The target is a PadR-family transcription regulator from Bacillota: MARAKFQTLTEQMFYILLCLRTECCGTDVMEQVRQLTRDRVTVGPGTLYSLLDSFLQAGMIRETRVEGRKRSYLITEAGQKALEEEYRRLQILTADYEACTGERRRLE

The starting binder is a nanobody (VHH): QVQLQESGGGLVQPGGSLRLSCAASGFFFHIFEMSWVRQAPGEGREWVSSISSYGDKTYYADSVKGRFTIARDNVKNTLYLLMDSLKSDDTAVYYCARLYASTGEYDSWGQGTQVTVSS

Co-folded model of the target and the binder:
């Protein structure tokens, strides 16, 4: 996605970047997203590699290792910043929802 | 399938130390927050400590702060609890647990390891 497309992150993009805080290959990213979300969020191979390419072009991840046909990726400072900005945006969004509906967030 | 196995418990004198380990398998250990939870005889389960997936943030119950240290090794898929200055009140079965962040509940537990502090 272009610069304007990265002002917010889709749920798939968010979890892919979260998992790429640790170096891993694309197939492991798909499985990690599935496990972390208990199947609530899934990413097919076509969508995954399209998003990875977009993240590479945007400088949000970098390719770290190529082992045969296996490529590994890691989040960059720019990708980490995008994650943090999206986290802040989502906190605001949930707070607005709660204020407007009277819904109470579960405390830890 | 998710497996968590605690070890390192035992009998120790007050003021002594123990190191608990929890071997994890069947899941990507490094993406989950992990916790130690204990249960004394006849009591409910009490949260002891938690550690973020990266290990960069740690949290402790007031009853153990300054005496216990949680750590993890994401290469060996192992969670640790270093317990120093042990007291009789620390006597309990200690469980390793995986946190499911969206509900704030633990979705997987180990079998527990007994820690007994007695003179």
């Amino acid at each position: 996605m272009a610069r304007a497309k990265f002002q917010t992150l889709t749920e798939q993009m968010f979890y892919i970047l979260l998992c790429l805080r640790t170096e891993c290959c694309g197939t492991d990213v798909m499985e990690q997203v599935r496990q972390l979300t208990r199947d609530r969020v899934t990413v097919g191979p076509g969508t995954l590699y399209s998003l990875l390419d977009s993240f590479l072009q945007a400088g949000m991840i970098r390719e770290t290792r190529v082992e045969g046909r296996k490529r590994s990726y890691l989040i960059t400072e720019a990708g980490q910043k995008a994650l943090e900005e999206e986290y802040r945006r989502l906190q605001i969004l949930t707070a607005d929802y709660e204020a407007c509906t009277g819904e109470r967030r579960r405390l830890e | 399938q998710v497996q968590l196995q605690e070890s390192g418990g035992g009998l120790v004198q007050p003021g002594g130390s123990l190191r608990l380990s929890c071997a994890a398998s069947g899941f990507f250990f490094h993406i989950f927050e992990m916790s130690w939870v204990r249960q004394a005889p006849g009591e409910g389960r009490e949260w002891v400590s938690s550690i973020s997936s990266y290990g960069d943030k740690t949290y402790y119950a007031d009853s153990v702060k300054g005496r216990f240290t949680i750590a993890r090794d994401n290469v060996k898929n192992t969670l640790y609890l270093l317990m120093d200055s042990l007291k009789s009140d620390d006597t309990a079965v200690y469980y390793c647990a995986r946190l499911y962040a969206s509900t704030g509940e633990y979705d997987s537990w180990g079998q527990g390891t007994q820690v007994t502090v007695s003179s």

The site comprises target residues R21, D28, E31, Q32, Q35, L36 and T37 in helices, and T22, R38 and R40 in loops. Numbering runs sequentially along each chain and follows no antibody scheme. All effects on binding described here, like the structures behind them, are computed and have not been measured.

At the start, CDR1 residue F28 lies against target D28, E31, Q32 and Q35, with a backbone hydrogen bond to Q35. In the same loop, H30 touches target T22, I31 meets target Q32 and L36, and F32 rests on target Q35 and L36. In CDR2, Y54 contacts target R21 and hydrogen-bonds to its backbone. In CDR3, Y100 leans on target R38, with which binder D107 forms a salt bridge. Each candidate is made from the incumbent, the best design so far, and compared with it. Mutations always refer to the binder.

Candidate 1, D56E, leaves predicted binding about the same. The aspartate in CDR2 has no stable partner, whereas the longer glutamate reaches target R21 and forms a salt bridge. Binder Y54 meanwhile loses its hydrogen bond to the R21 backbone, so the gain and loss may cancel. The mutation is not kept.

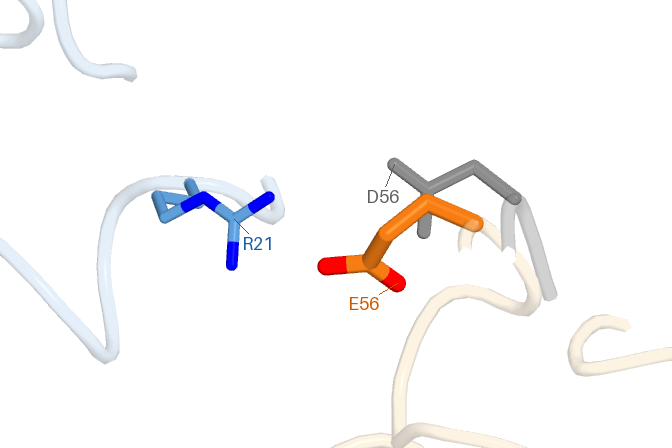
D56E beside target R21, with the old side chain in gray, the new one in orange and the target in blue. Here and below, any dashes link polar atoms that lie close in one sampled model; the description keeps to bonds found in a majority of the models.

Candidate 2, F27N, comes out far behind in the prediction. The CDR1 phenylalanine only grazes target Q35, yet with asparagine the binder cannot be placed reliably. So slight a contact does not explain the loss; perhaps the ring supports the shape of the loop.

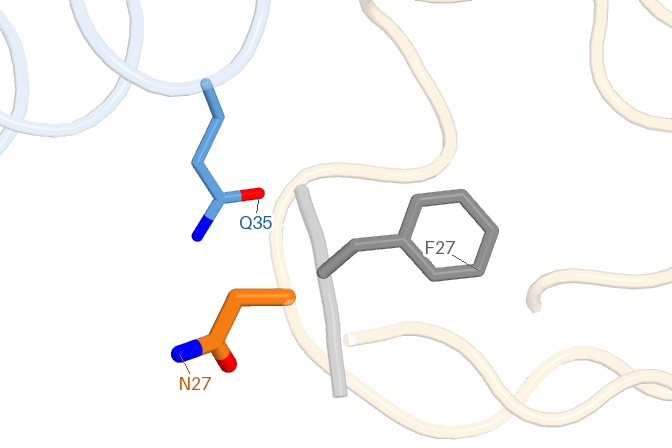
F27N with target Q35.

Candidate 3 combines H30T and Y100D and is predicted to be severely damaging. The original rings contact target T22 and R38, respectively, and the variant has no dependable binding geometry. Aspartate might seem a natural partner for arginine, but it lacks tyrosine's broad surface. The loss cannot be apportioned between the mutations.

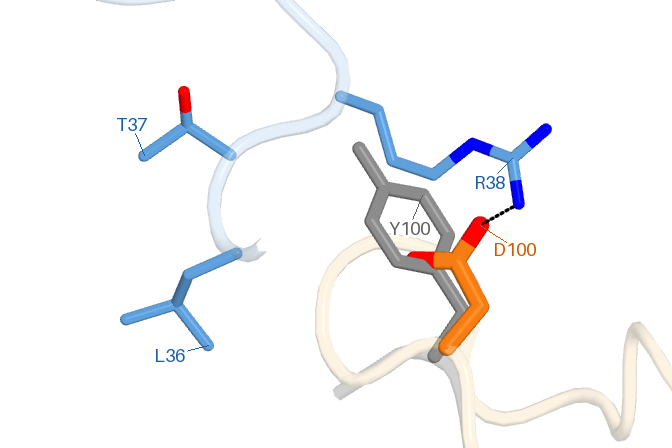
Y100D with target L36, T37 and R38.

In candidate 4, I31E is predicted to diminish binding sharply. Isoleucine sits against target Q32 and L36, and its replacement leaves the arrangement of the complex uncertain. A likely reason is the cost of stripping water from a carboxylate to set it beside a leucine.

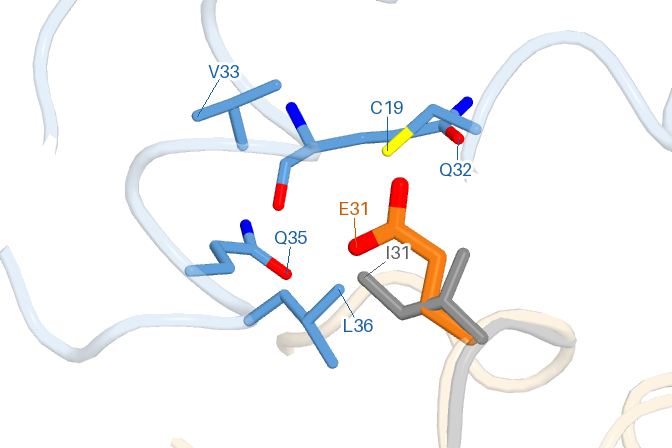
I31E laid onto the earlier design's pose, with target C19, Q32, V33, Q35 and L36.

Candidate 5 carries F28T and falls far behind in the prediction. Phenylalanine spans the target helix from D28 to Q35, while the threonine variant has no trustworthy placement. A short, branched side chain probably cannot cover successive helical turns as the ring does.

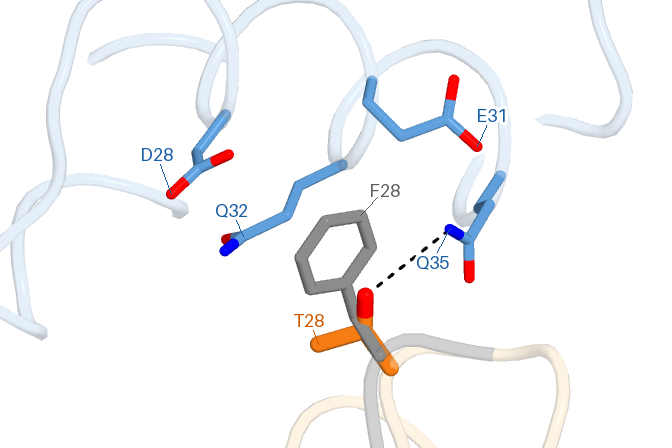
F28T with target D28, E31, Q32 and Q35.

F27Y, candidate 6, is predicted to be tolerated, with no clear gain. Tyrosine brushes target Q35 just as phenylalanine does. Set beside F27N, this suggests that the position needs an aromatic ring, or at least its bulk, and has room for a hydroxyl. The incumbent keeps F27.

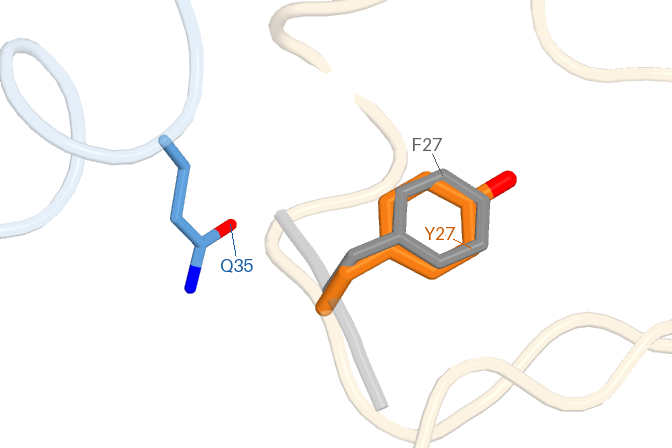
F27Y with target Q35.

Candidate 7, I31F, brings a large drop in predicted binding. The isoleucine's fit against target Q32 and L36 gives way to a complex too uncertain to interpret. Since phenylalanine is also hydrophobic, this result and I31E together suggest that size and shape matter here as well as nonpolar character.

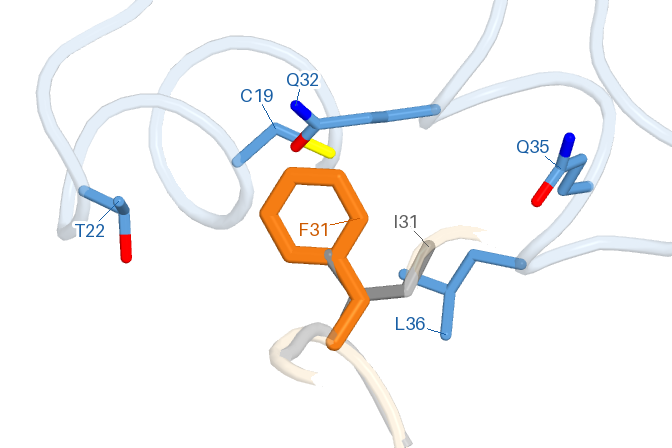
I31F laid onto the earlier design's pose, with target C19, T22, Q32, Q35 and L36.

For candidate 8, F28S, the prediction is heavy damage. Without the ring that covers target D28, E31, Q32 and Q35, no convincing docking emerges. Serine and threonine agree: although this stretch of target is polar, a small hydroxyl-bearing residue seems a poor substitute for a broad face laid across its side chains.

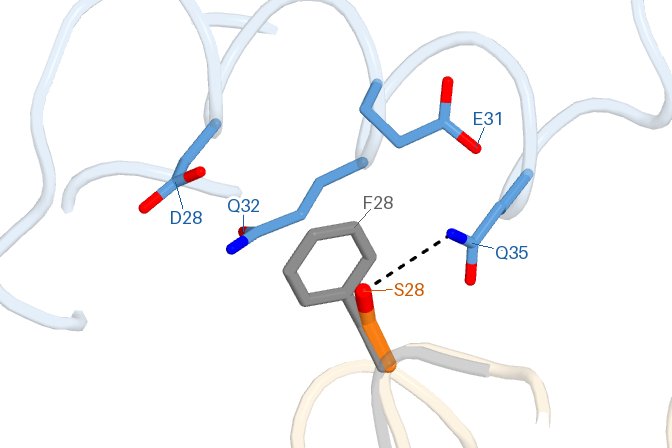
F28S with target D28, E31, Q32 and Q35.

Candidate 9, H30Q, comes out behind in the prediction. Histidine rests on target T22, and with glutamine the binder's position becomes doubtful. Glutamine can also donate and accept hydrogen bonds, so the missing feature may be the compact, flat ring. The starting design remains the incumbent.

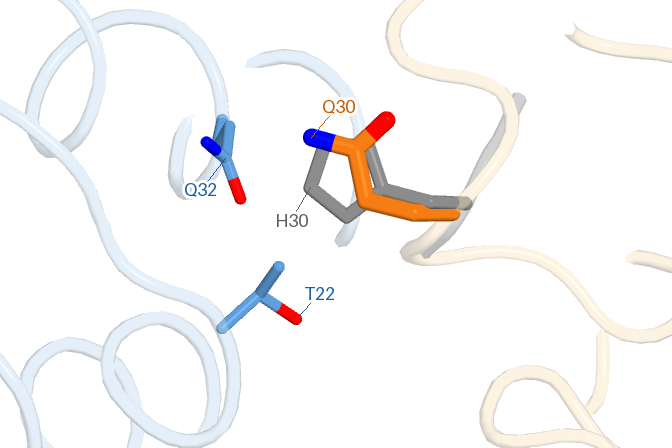
H30Q with target T22 and Q32.

Candidate 10, Y54L, is predicted to boost binding. Leucine gives up tyrosine's hydrogen bond to the backbone of target R21 but nestles against both R21 and T22, and binder H30 gains a hydrogen bond to T22. The smaller side chain plausibly lets CDR2 and CDR1 settle better around this patch. This candidate becomes the incumbent.

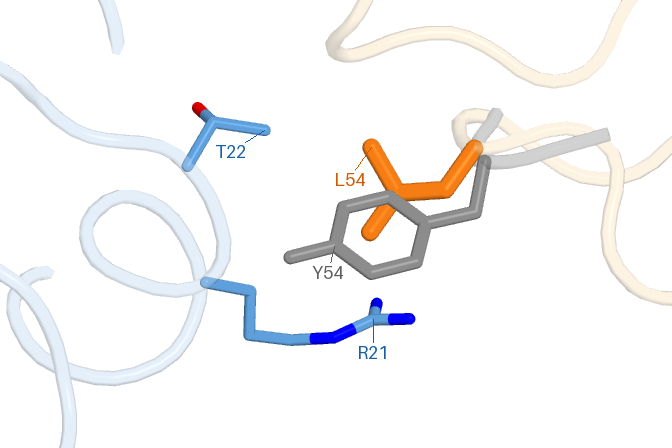
Y54L with target R21 and T22.

With Y100N, candidate 11, predicted binding diminishes. In the incumbent the tyrosine lies against target T37 and R38, whereas asparagine retains only R38. A new hydrogen bond from binder S102 to target R40 apparently does not make up for the ring's wider coverage. Y100 stays.

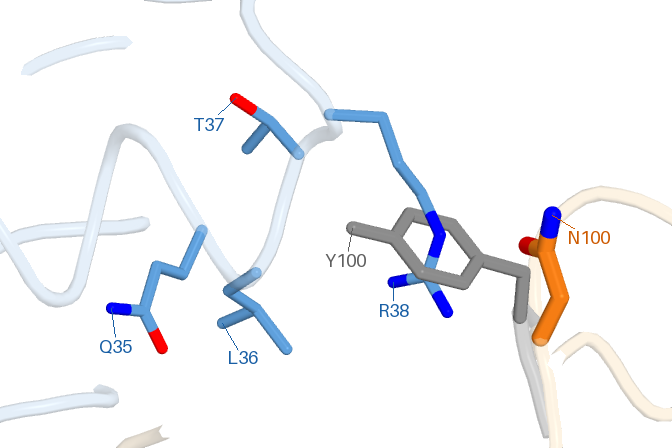
Y100N with target Q35, L36, T37 and R38.

Candidate 12 pairs D56E with T103R and comes out ahead in the prediction. Glutamate again makes the salt bridge to target R21 that aspartate lacks, while CDR3 position 103 has no lasting contact as either threonine or arginine. With leucine at binder position 54, there is no longer a tyrosine hydrogen bond to lose, which could explain the difference from candidate 1. T103R is not tested alone, however, so neither mutation can take the credit. Both are carried forward.

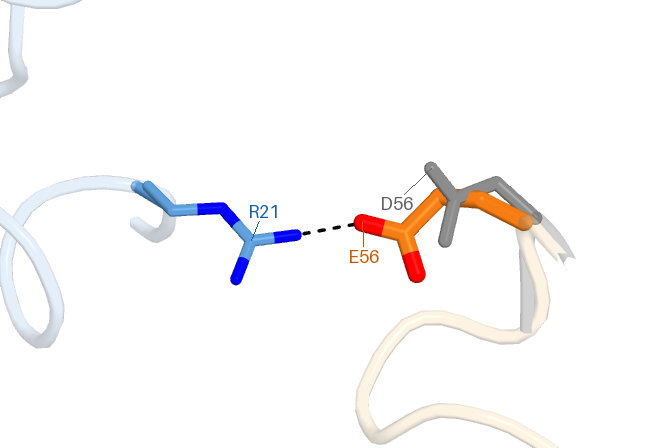
D56E with target R21.

S102G, candidate 13, is predicted to be advantageous. Neither serine nor glycine engages the target consistently, so direct contacts do not account for the gain. Glycine permits backbone angles that other residues disfavor and may help CDR3 seat itself. The mutation joins the incumbent.

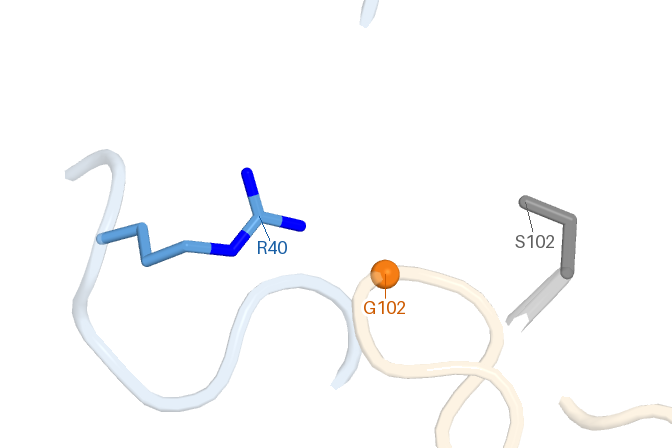
S102G with target R40, the old binder laid onto the new pose.

Candidate 14, Y106F, runs level with the incumbent in the prediction. This CDR3 residue has no persistent target contact with or without its hydroxyl, which fits the neutral result. Y106 is retained.

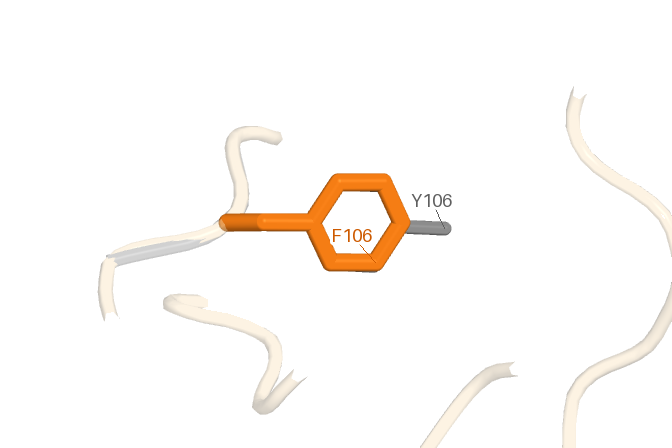
Y106F, with no target residue close enough to be drawn.

Candidate 15 introduces Y100P, which is predicted to be damaging. In this incumbent, tyrosine lies along target R38 and hydrogen-bonds to target R40 and the backbone of T37. Proline keeps the R38 contact, but its side chain cannot form those bonds. Its neighbors adjust: binder A101 gains contact and a backbone-to-backbone hydrogen bond with target L36, and binder D107 presses against R38, while binder F32 and the like-charged R98 no longer sit close to that arginine. These shifts appear not to compensate for losing the tyrosine, and the mutation is dropped.

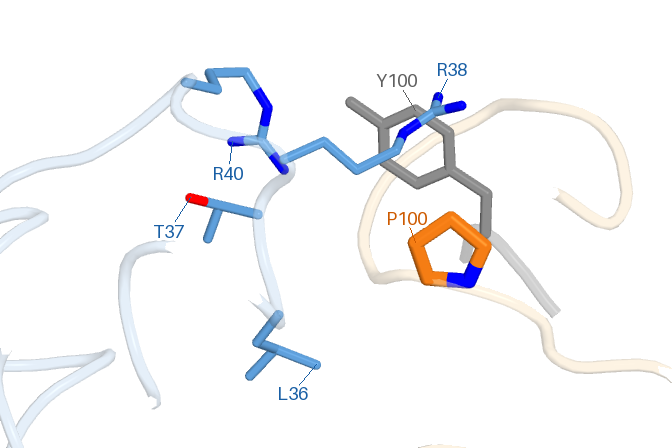
Y100P with target L36, T37, R38 and R40.

Candidate 16, F32T, trails the incumbent in the prediction. The phenylalanine reaches across target Q35, L36 and R38, whereas threonine holds none of them steadily. Binder F28 also loses touch with target D28, suggesting that the ring at position 32 both fills the interface and steadies the rest of CDR1. F32 stays.

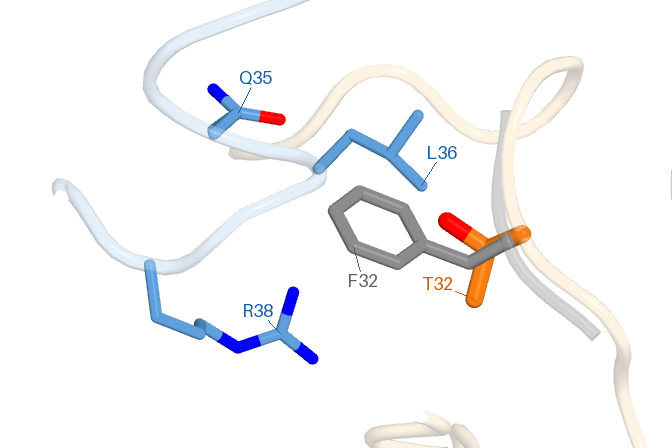
F32T with target Q35, L36 and R38.

The best design overall is candidate 13, which carries Y54L, D56E, S102G and T103R. It comes out far ahead of the start in the prediction, and its interface is modelled with confidence.

Its sequence is: QVQLQESGGGLVQPGGSLRLSCAASGFFFHIFEMSWVRQAPGEGREWVSSISSLGEKTYYADSVKGRFTIARDNVKNTLYLLMDSLKSDDTAVYYCARLYAGRGEYDSWGQGTQVTVSS

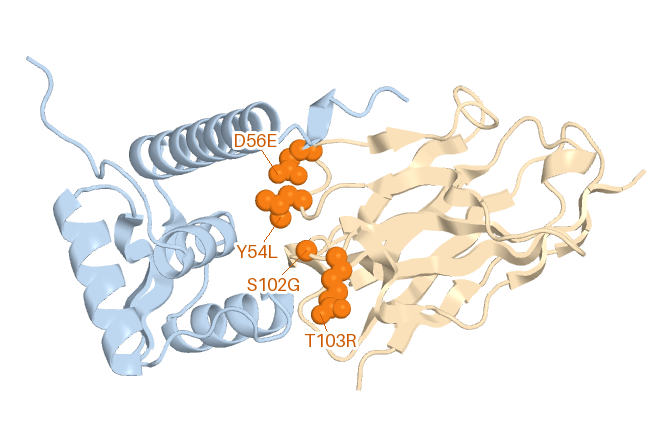
The whole final complex, with the target in pale blue, the binder in pale orange and the side chains that differ from the start as orange spheres.

Against this target, the predictions favor a CDR1 that lays large nonpolar side chains along the helix from target D28 to L36. That means phenylalanine at binder positions 28 and 32, and isoleucine at 31, where both a negative charge and a larger ring are very costly. Binder position 27 accepts either phenylalanine or tyrosine, and seems to need the ring despite hardly meeting the target.

Around target R21 and T22, the favored binder residues are H30 for contact and hydrogen bonding, L54 for compact hydrophobic packing, and E56 for a salt bridge, although the glutamate appears in an improved design only alongside L54 and R103. Around target T37, R38 and R40, the predictions favor binder Y100, which offers both a ring and a hydrogen-bonding hydroxyl, with D107, never varied here, pairing with R38. Glycine is preferred to serine at binder position 102, possibly for the sake of loop shape. The main thing to avoid is trading the rings at binder positions 27, 28, 30, 32 or 100 for smaller or more flexible polar side chains, or Y100 for proline: polar as this site is, each such exchange tried lowers predicted binding.